Biochemist: The site on this sulfhydryl oxidase from Singapore grouper iridovirus poses a chemical problem: its helices mix greasy and aromatic side chains with hydroxyls and charges, and a binder must displace water from them without stranding polar groups. We start from a 69-residue helical minibinder.

Target: MCLSIKMQRRYSVESKLSVKNASLLEGGGFGPHGFGPAMWFTFHTGAAAQACKGGSLTASEHEAWEHFIRSMWVCIPCQTCSVHFKNMLRDIDFTLVCTGIDVFKLSVDMHNRVNTRLNKPCMSLEKAKRLYGLDTKTGPPVVVSYRARLFQ

Starting binder: MTNEEIAEEKWPELAEFLRRLLDKGKRGEFAKIFGLPPDSSDDEVIEKGRELHMAFMFPLLKEIEKRKK

Structural biologist: All structures and binding changes here are computed predictions, not measurements. Each step makes replacements in the binder and is compared with the running best.

Biochemist: Binder R20 rests against target P140 and V143. I claim the R20H variant and the starting design bind about equally. True or false?

Structural biologist: False; it is predicted to bind worse, so R20 stays. Histidine meets target P141 instead, and the binder shifts. The shorter side chain may lack the reach for the original contacts.

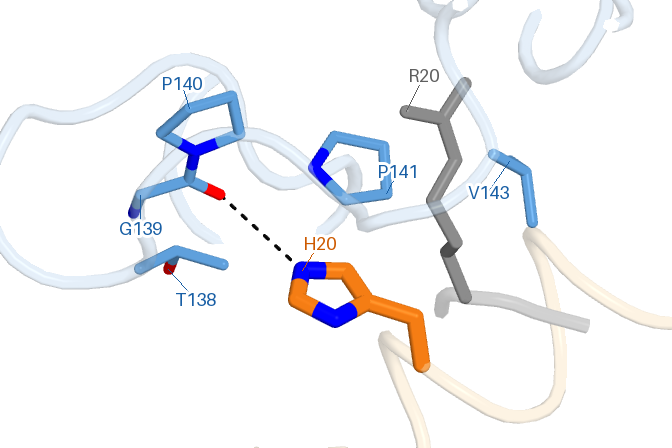
R20H near target P140, P141 and V143, with the old side chain gray, the new one orange and target residues blue. Here and below, any dashes link polar atoms that lie close in one sampled model; a bond that most other predictions lack is treated as absent in the text.

Biochemist: Binder F17 covers target A48, A49 and C52, and binder M57 touches target T42. Is this a worse binder after F17E with M57Y?

Structural biologist: Yes, far worse in the prediction, and both are dropped. No reliable binding arrangement emerges. A charge on a nonpolar patch or a crowding ring could be responsible, but the pair doesn't separate them.

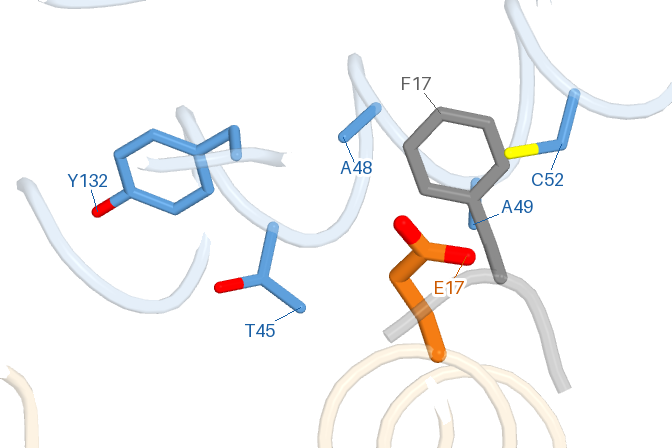
F17E with target T45, A48, A49, C52 and Y132.

Biochemist: Binder A55 has no consistent target contact. What's the verdict on A55P?

Structural biologist: Unfavourable, with much weaker predicted binding, so alanine remains. Proline finds no steady partner either, but nearby contacts rearrange, and binder M57 leaves target T42. Lacking a backbone NH, proline probably distorts the binder's third helix.

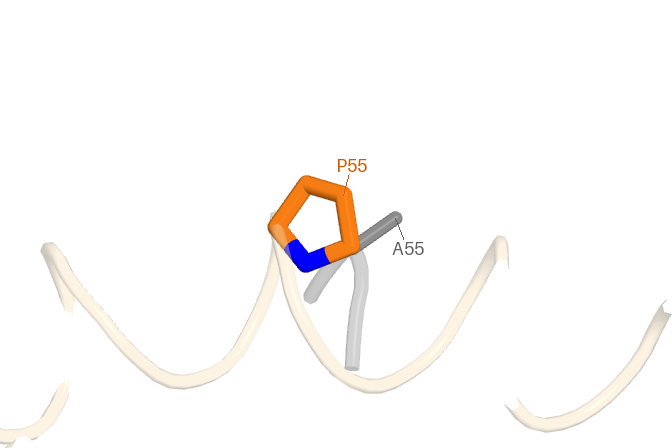
A55P, with no target residue close enough to draw.

Biochemist: Binder F34, in the second helix, lies against target F41. Predict the consequence of F34L for target engagement.

Structural biologist: Much stronger engagement is expected, making this the running best. Leucine still meets target F41 while the binder repositions. Perhaps a smaller aliphatic group lets it settle better around that ring.

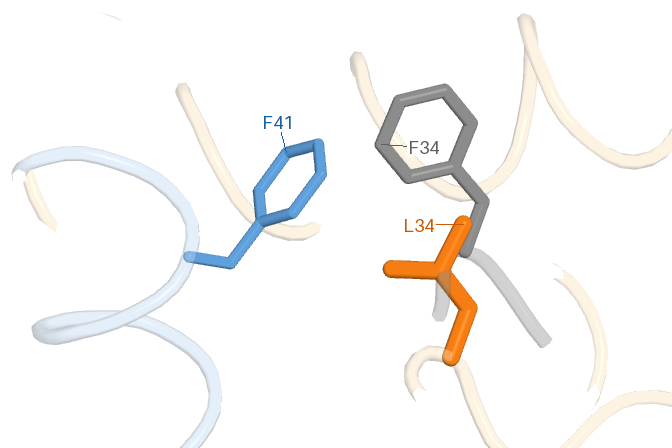
F34L beside target F41.

Biochemist: Binder L60 sits among target F68, S71, M72 and C75. Is the L60H variant worse at binding than the running best?

Structural biologist: Yes, it is modelled as far worse, and leucine stays. Histidine keeps those neighbours and adds a hydrogen bond to target S71. That bond probably cannot repay the cost of stripping water from a polar ring in such greasy surroundings.

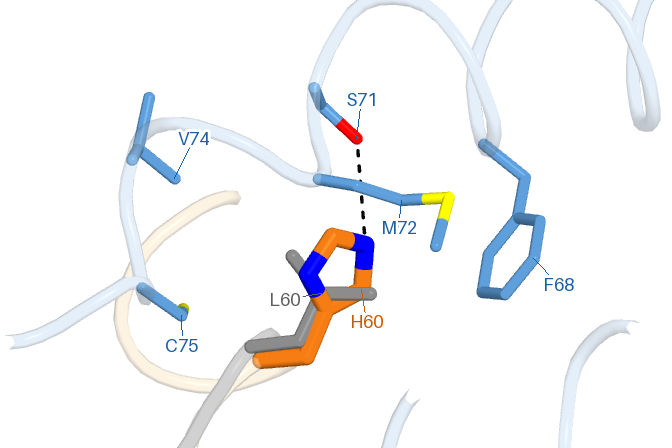
L60H among target F68, S71, M72, V74 and C75.

Biochemist: Binder L14 only grazes target G46 and A49, and binder R50 has no steady partner. Claim: L14V with R50Y binds about as well as the running best. True or false?

Structural biologist: False; predicted binding improves, and both are carried forward. Valine meets target T45, tyrosine meets target R9, and binder E13 reaches target K53. A snugger fit at either position could explain it, so neither gets sole credit.

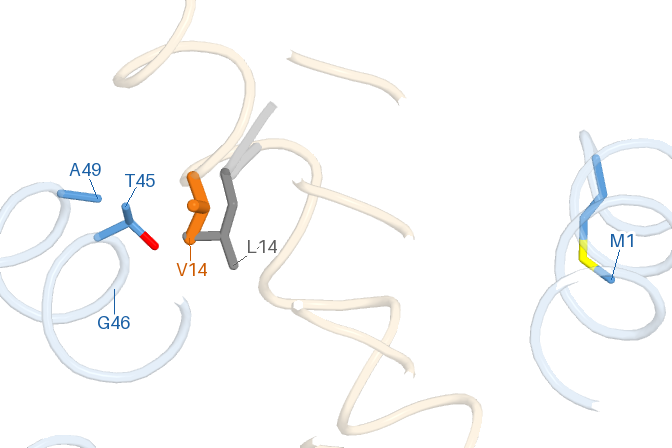
L14V with target M1, T45, G46 and A49.

Biochemist: Binder F17 touches target A48, A49, C52 and Y132. Binder F56 nestles among target F35, A38, M39, T42, F68, M72 and C75. Is binding worse after F17Y with F56Q?

Structural biologist: Yes, it is computed to be far worse, with no dependable placement, and neither is kept. I suspect a polar amide suits that hydrophobic pocket poorly, though tyrosine's added hydroxyl could also contribute.

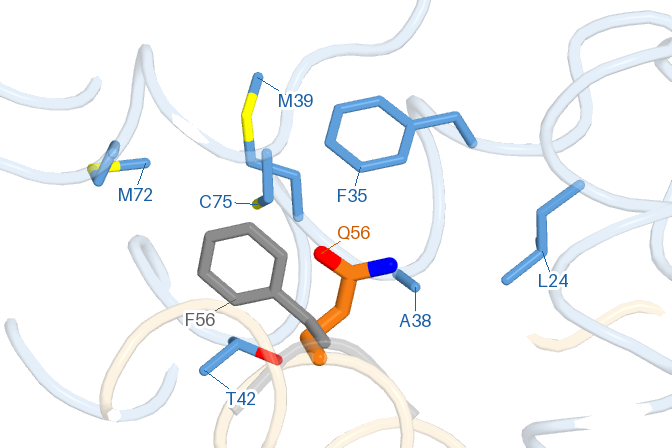
F56Q laid onto the earlier design's pose, among target F35, A38, M39, T42, M72 and C75.

Biochemist: Binder F30 leans on target L131 and Y132. What's the verdict on F30M?

Structural biologist: Unfavourable, with weaker modelled binding, so F30 stays. Methionine touches the same residues, but the binder moves: its E8 gains a salt bridge to target R10 while its V14 leaves target T45. A rigid ring may brace this region better than a flexible chain.

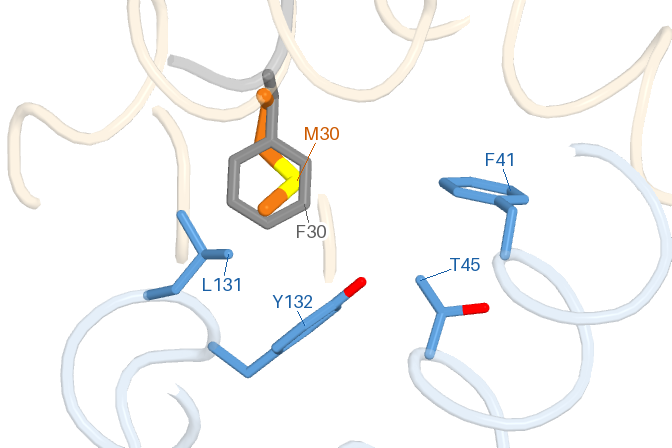
F30M with target F41, T45, L131 and Y132.

Biochemist: Return to binder F17, on target A48, A49, C52 and Y132. Predict the consequence of F17Q.

Structural biologist: Probably weaker engagement, by the prediction, so it is set aside. Glutamine lies against target T45, A48 and A49 and hydrogen-bonds to the backbone of target Y132, but misses target C52. The amide seems a poor exchange for a broad nonpolar face.

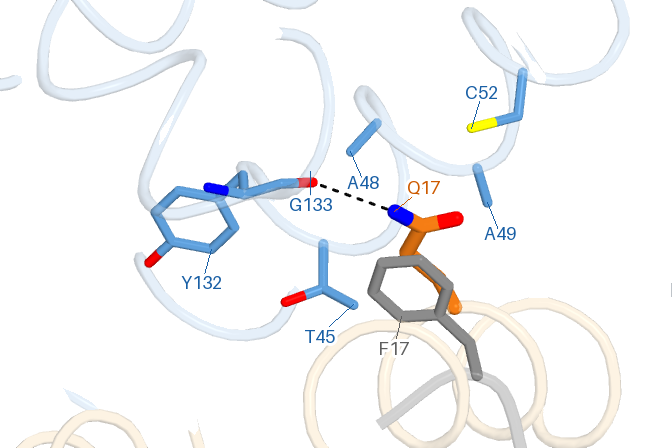
F17Q with target T45, A48, A49, C52 and Y132.

Biochemist: Binder Y50 contacts target R9, and binder M57 contacts target T42 and F68. Is the variant with Y50F and M57S worse at binding?

Structural biologist: Yes, far worse as computed, and both are discarded. The binder cannot be placed with confidence. Serine may leave a gap where methionine lay, but the lost tyrosine hydroxyl could matter too.

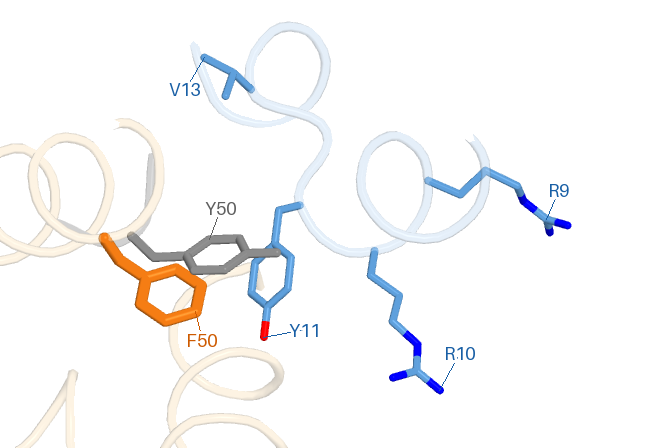
Y50F near target R9, R10, Y11 and V13.

Biochemist: Binder I64, late in the third helix, touches target S71. Claim: the I64L variant and the running best bind about equally. True or false?

Structural biologist: False; it is predicted to bind better and becomes the running best. Leucine keeps target S71 and adds target V74. Moving the branch farther from the backbone plausibly brings a methyl group within reach, and leucine generally suits helices better.

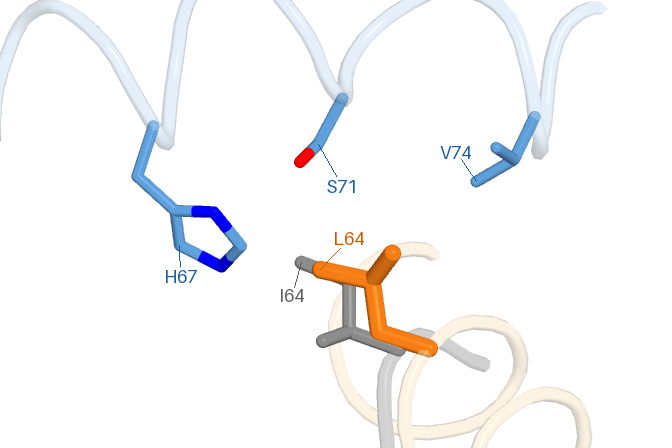
I64L with target H67, S71 and V74.

Biochemist: Binder Y50 now just brushes target R10. Is this a worse binder after Y50T?

Structural biologist: Yes, it is expected to bind far worse, so tyrosine stays. Threonine holds no steady contact, and binder W11, E13 and V14 lose target F41, K53 and T45, respectively. Tyrosine's faint contact doesn't explain so large an effect; threonine, branched near the backbone, may unsettle the helix.

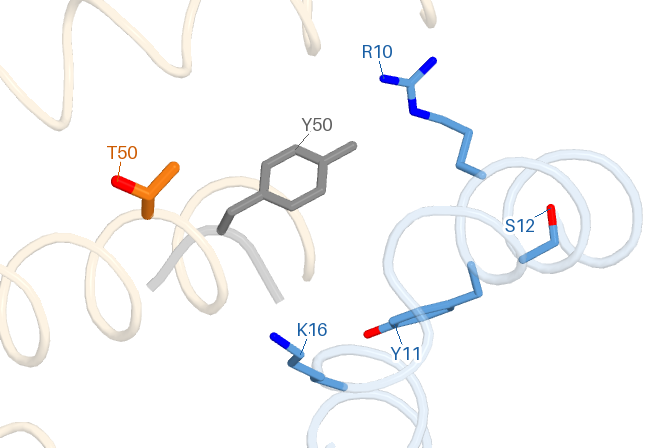
Y50T near target R10, Y11, S12 and K16.

Biochemist: Binder L21 rests on target Y132, and binder M57 still touches target T42 and F68. What's the verdict on L21F with M57N?

Structural biologist: Strongly unfavourable for predicted binding, and neither is kept. No trustworthy arrangement appears. The larger ring might crowd target Y132, or the short, polar asparagine might leave target F68 poorly covered.

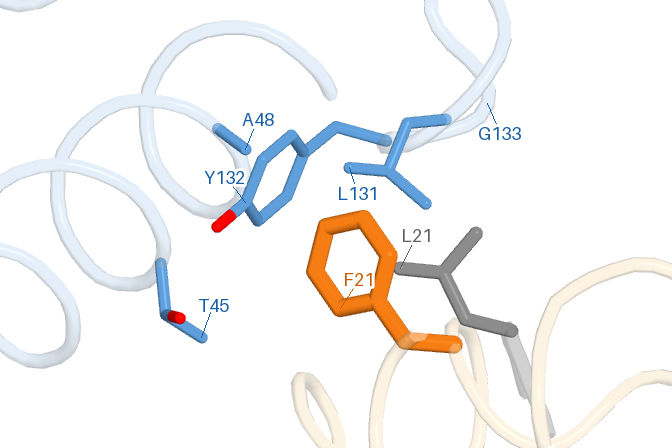
L21F laid onto the earlier design's pose, near target T45, A48, L131, Y132 and G133.

Biochemist: Binder K24 has no lasting contact, while binder F30 meets target L131 and Y132. Predict the consequence of K24R with F30M.

Structural biologist: Much weaker engagement is predicted, so both go. Arginine hydrogen-bonds to the backbone of target P140, but methionine keeps only target Y132, and binder W11 and V14 lose their partners. F30M is suspect given its earlier result, though arginine may add to the displacement.

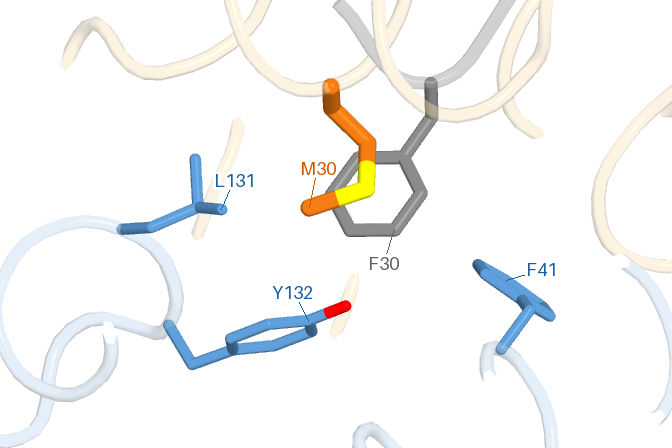
F30M beside target F41, L131 and Y132.

Biochemist: Binder L52 touches target L24, A38 and F41. Is the L52A variant worse at binding than the running best?

Structural biologist: No, it is about equivalent in the prediction, and the running best stands. Alanine still meets target A38 and F41, which suggests that leucine's reach to target L24 adds little.

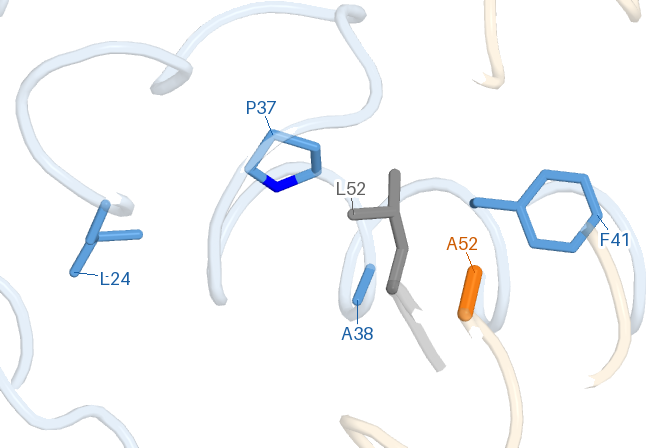
L52A with target L24, P37, A38 and F41.

Biochemist: Binder K26 hydrogen-bonds to the backbone of target R130 and lies along target L131. Claim: K26R leaves binding about equal. True or false?

Structural biologist: False; modelled binding is worse, so lysine remains. Arginine preserves the hydrogen bond but loses target L131, and binder V14 slips off target T45. The charge is unchanged, so side-chain shape is the likelier cause.

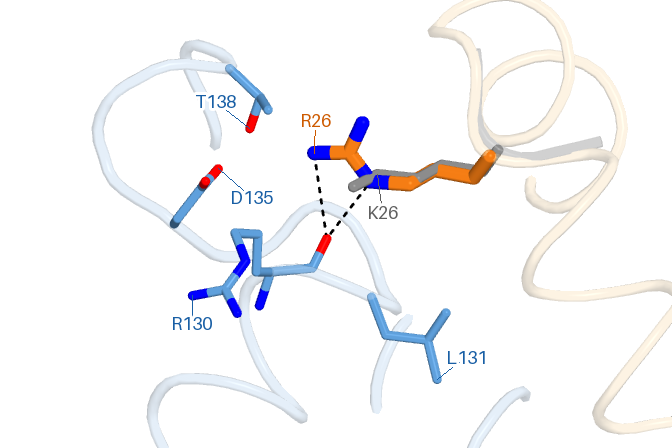
K26R with target R130, L131, D135 and T138.

Biochemist: Binder L21 contacts target Y132, and binder K66 has no regular partner. Is this a worse binder after L21I with K66R?

Structural biologist: Yes, far worse by prediction, and neither is retained. Isoleucine still meets target Y132 and arginine stays unengaged, yet binder V14 loses target T45 and binder M57 loses target F68. Altered branching might tilt the binder, but the replacements aren't tested separately.

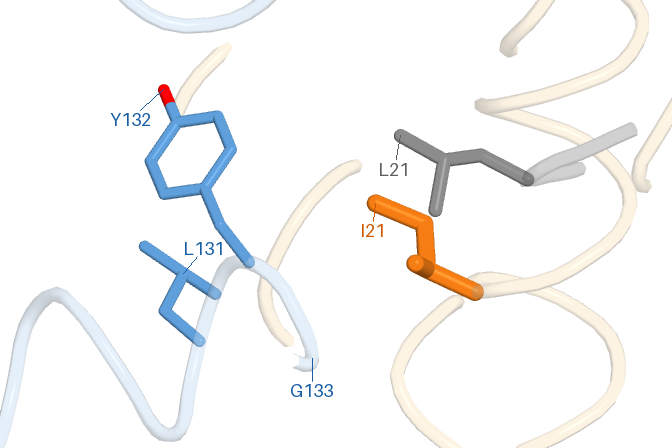
L21I beside target L131, Y132 and G133.

Biochemist: Binder K24 lacks a steady partner, and binder F58 only skims target L17. What's the verdict on K24R with F58L?

Structural biologist: Neutral. Computed binding is essentially unchanged, and the pair isn't adopted. Arginine grazes target G133, and leucine makes no consistent contact. Both positions look peripheral, although opposing effects could cancel.

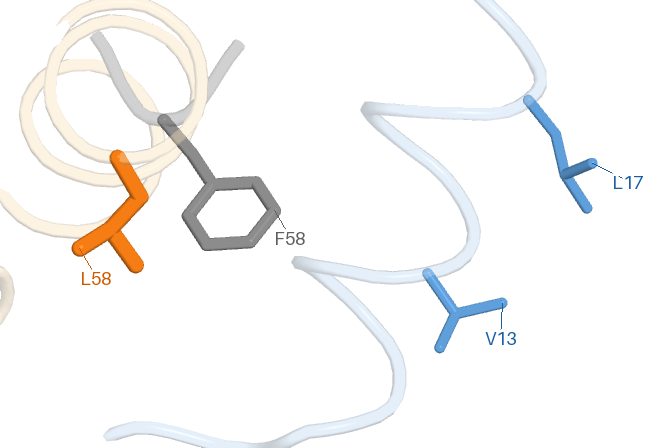
F58L near target V13 and L17.

Biochemist: Binder W11, in the first helix, presses against target F41. Predict the consequence of W11M.

Structural biologist: Much weaker engagement is expected, so tryptophan stays. Methionine merely brushes target Q8. Binder F30 picks up target F41, but binder E13 loses its salt bridge to target K53, and binder V14 leaves target T45. The broad indole probably helps seat this helix.

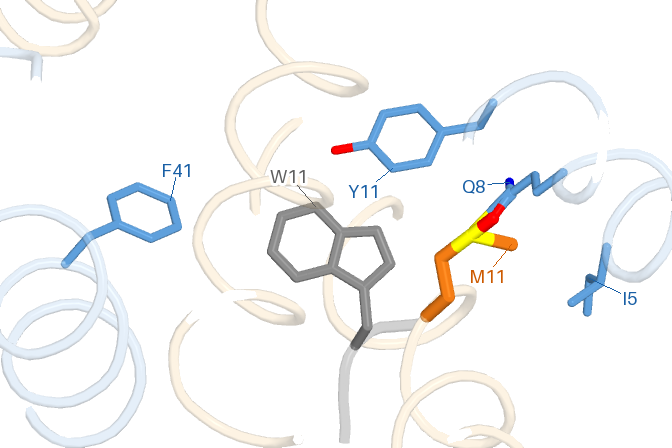
W11M with target I5, Q8, Y11 and F41.

Biochemist: Which design comes out best overall?

Structural biologist: The one carrying L14V, F34L, R50Y and I64L. It is predicted to bind far better than the start, with a confidently modelled interface.

Final binder: MTNEEIAEEKWPEVAEFLRRLLDKGKRGEFAKILGLPPDSSDDEVIEKGYELHMAFMFPLLKELEKRKK

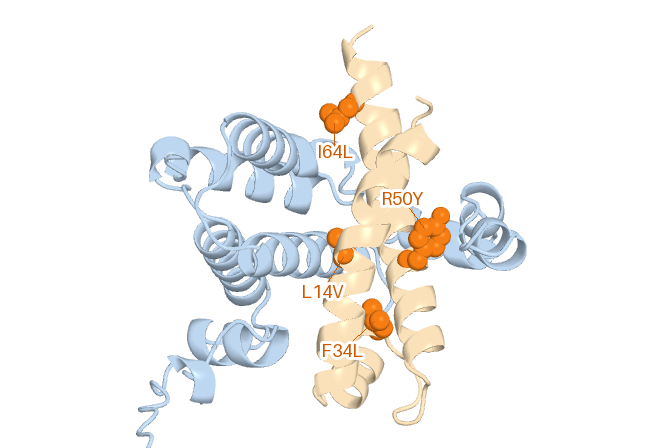
The whole final complex, with the target pale blue, the binder pale orange and side chains that differ from the start as orange spheres.

Biochemist: So what does this target want from a binder?

Structural biologist: The predictions favor closely fitted nonpolar contacts. On the binder's first two helices, that means aromatic W11 and aliphatic L34 against target F41, the ring of binder F17 over target A48, A49 and C52, and binder F30 against target L131 and Y132. On the third, they favor leucine at binder position 60, beside target F68 and C75, and at position 64, beside target V74. Binder F56 fills the hydrophobic pocket, with binder V14, L21 and M57 adding nonpolar contacts, though the evidence for these comes only from paired replacements.

Around the edges, the predictions prefer binder R20 to histidine, K26 to arginine and Y50 to threonine, while binder L52 tolerates alanine. Binder E13 and E47 supply salt bridges to target K53 and R10. The predictions disfavor proline within the third helix, methionine in place of the binder's rings at 11 and 30, and polar groups on the greasy patches, even when they gain a hydrogen bond.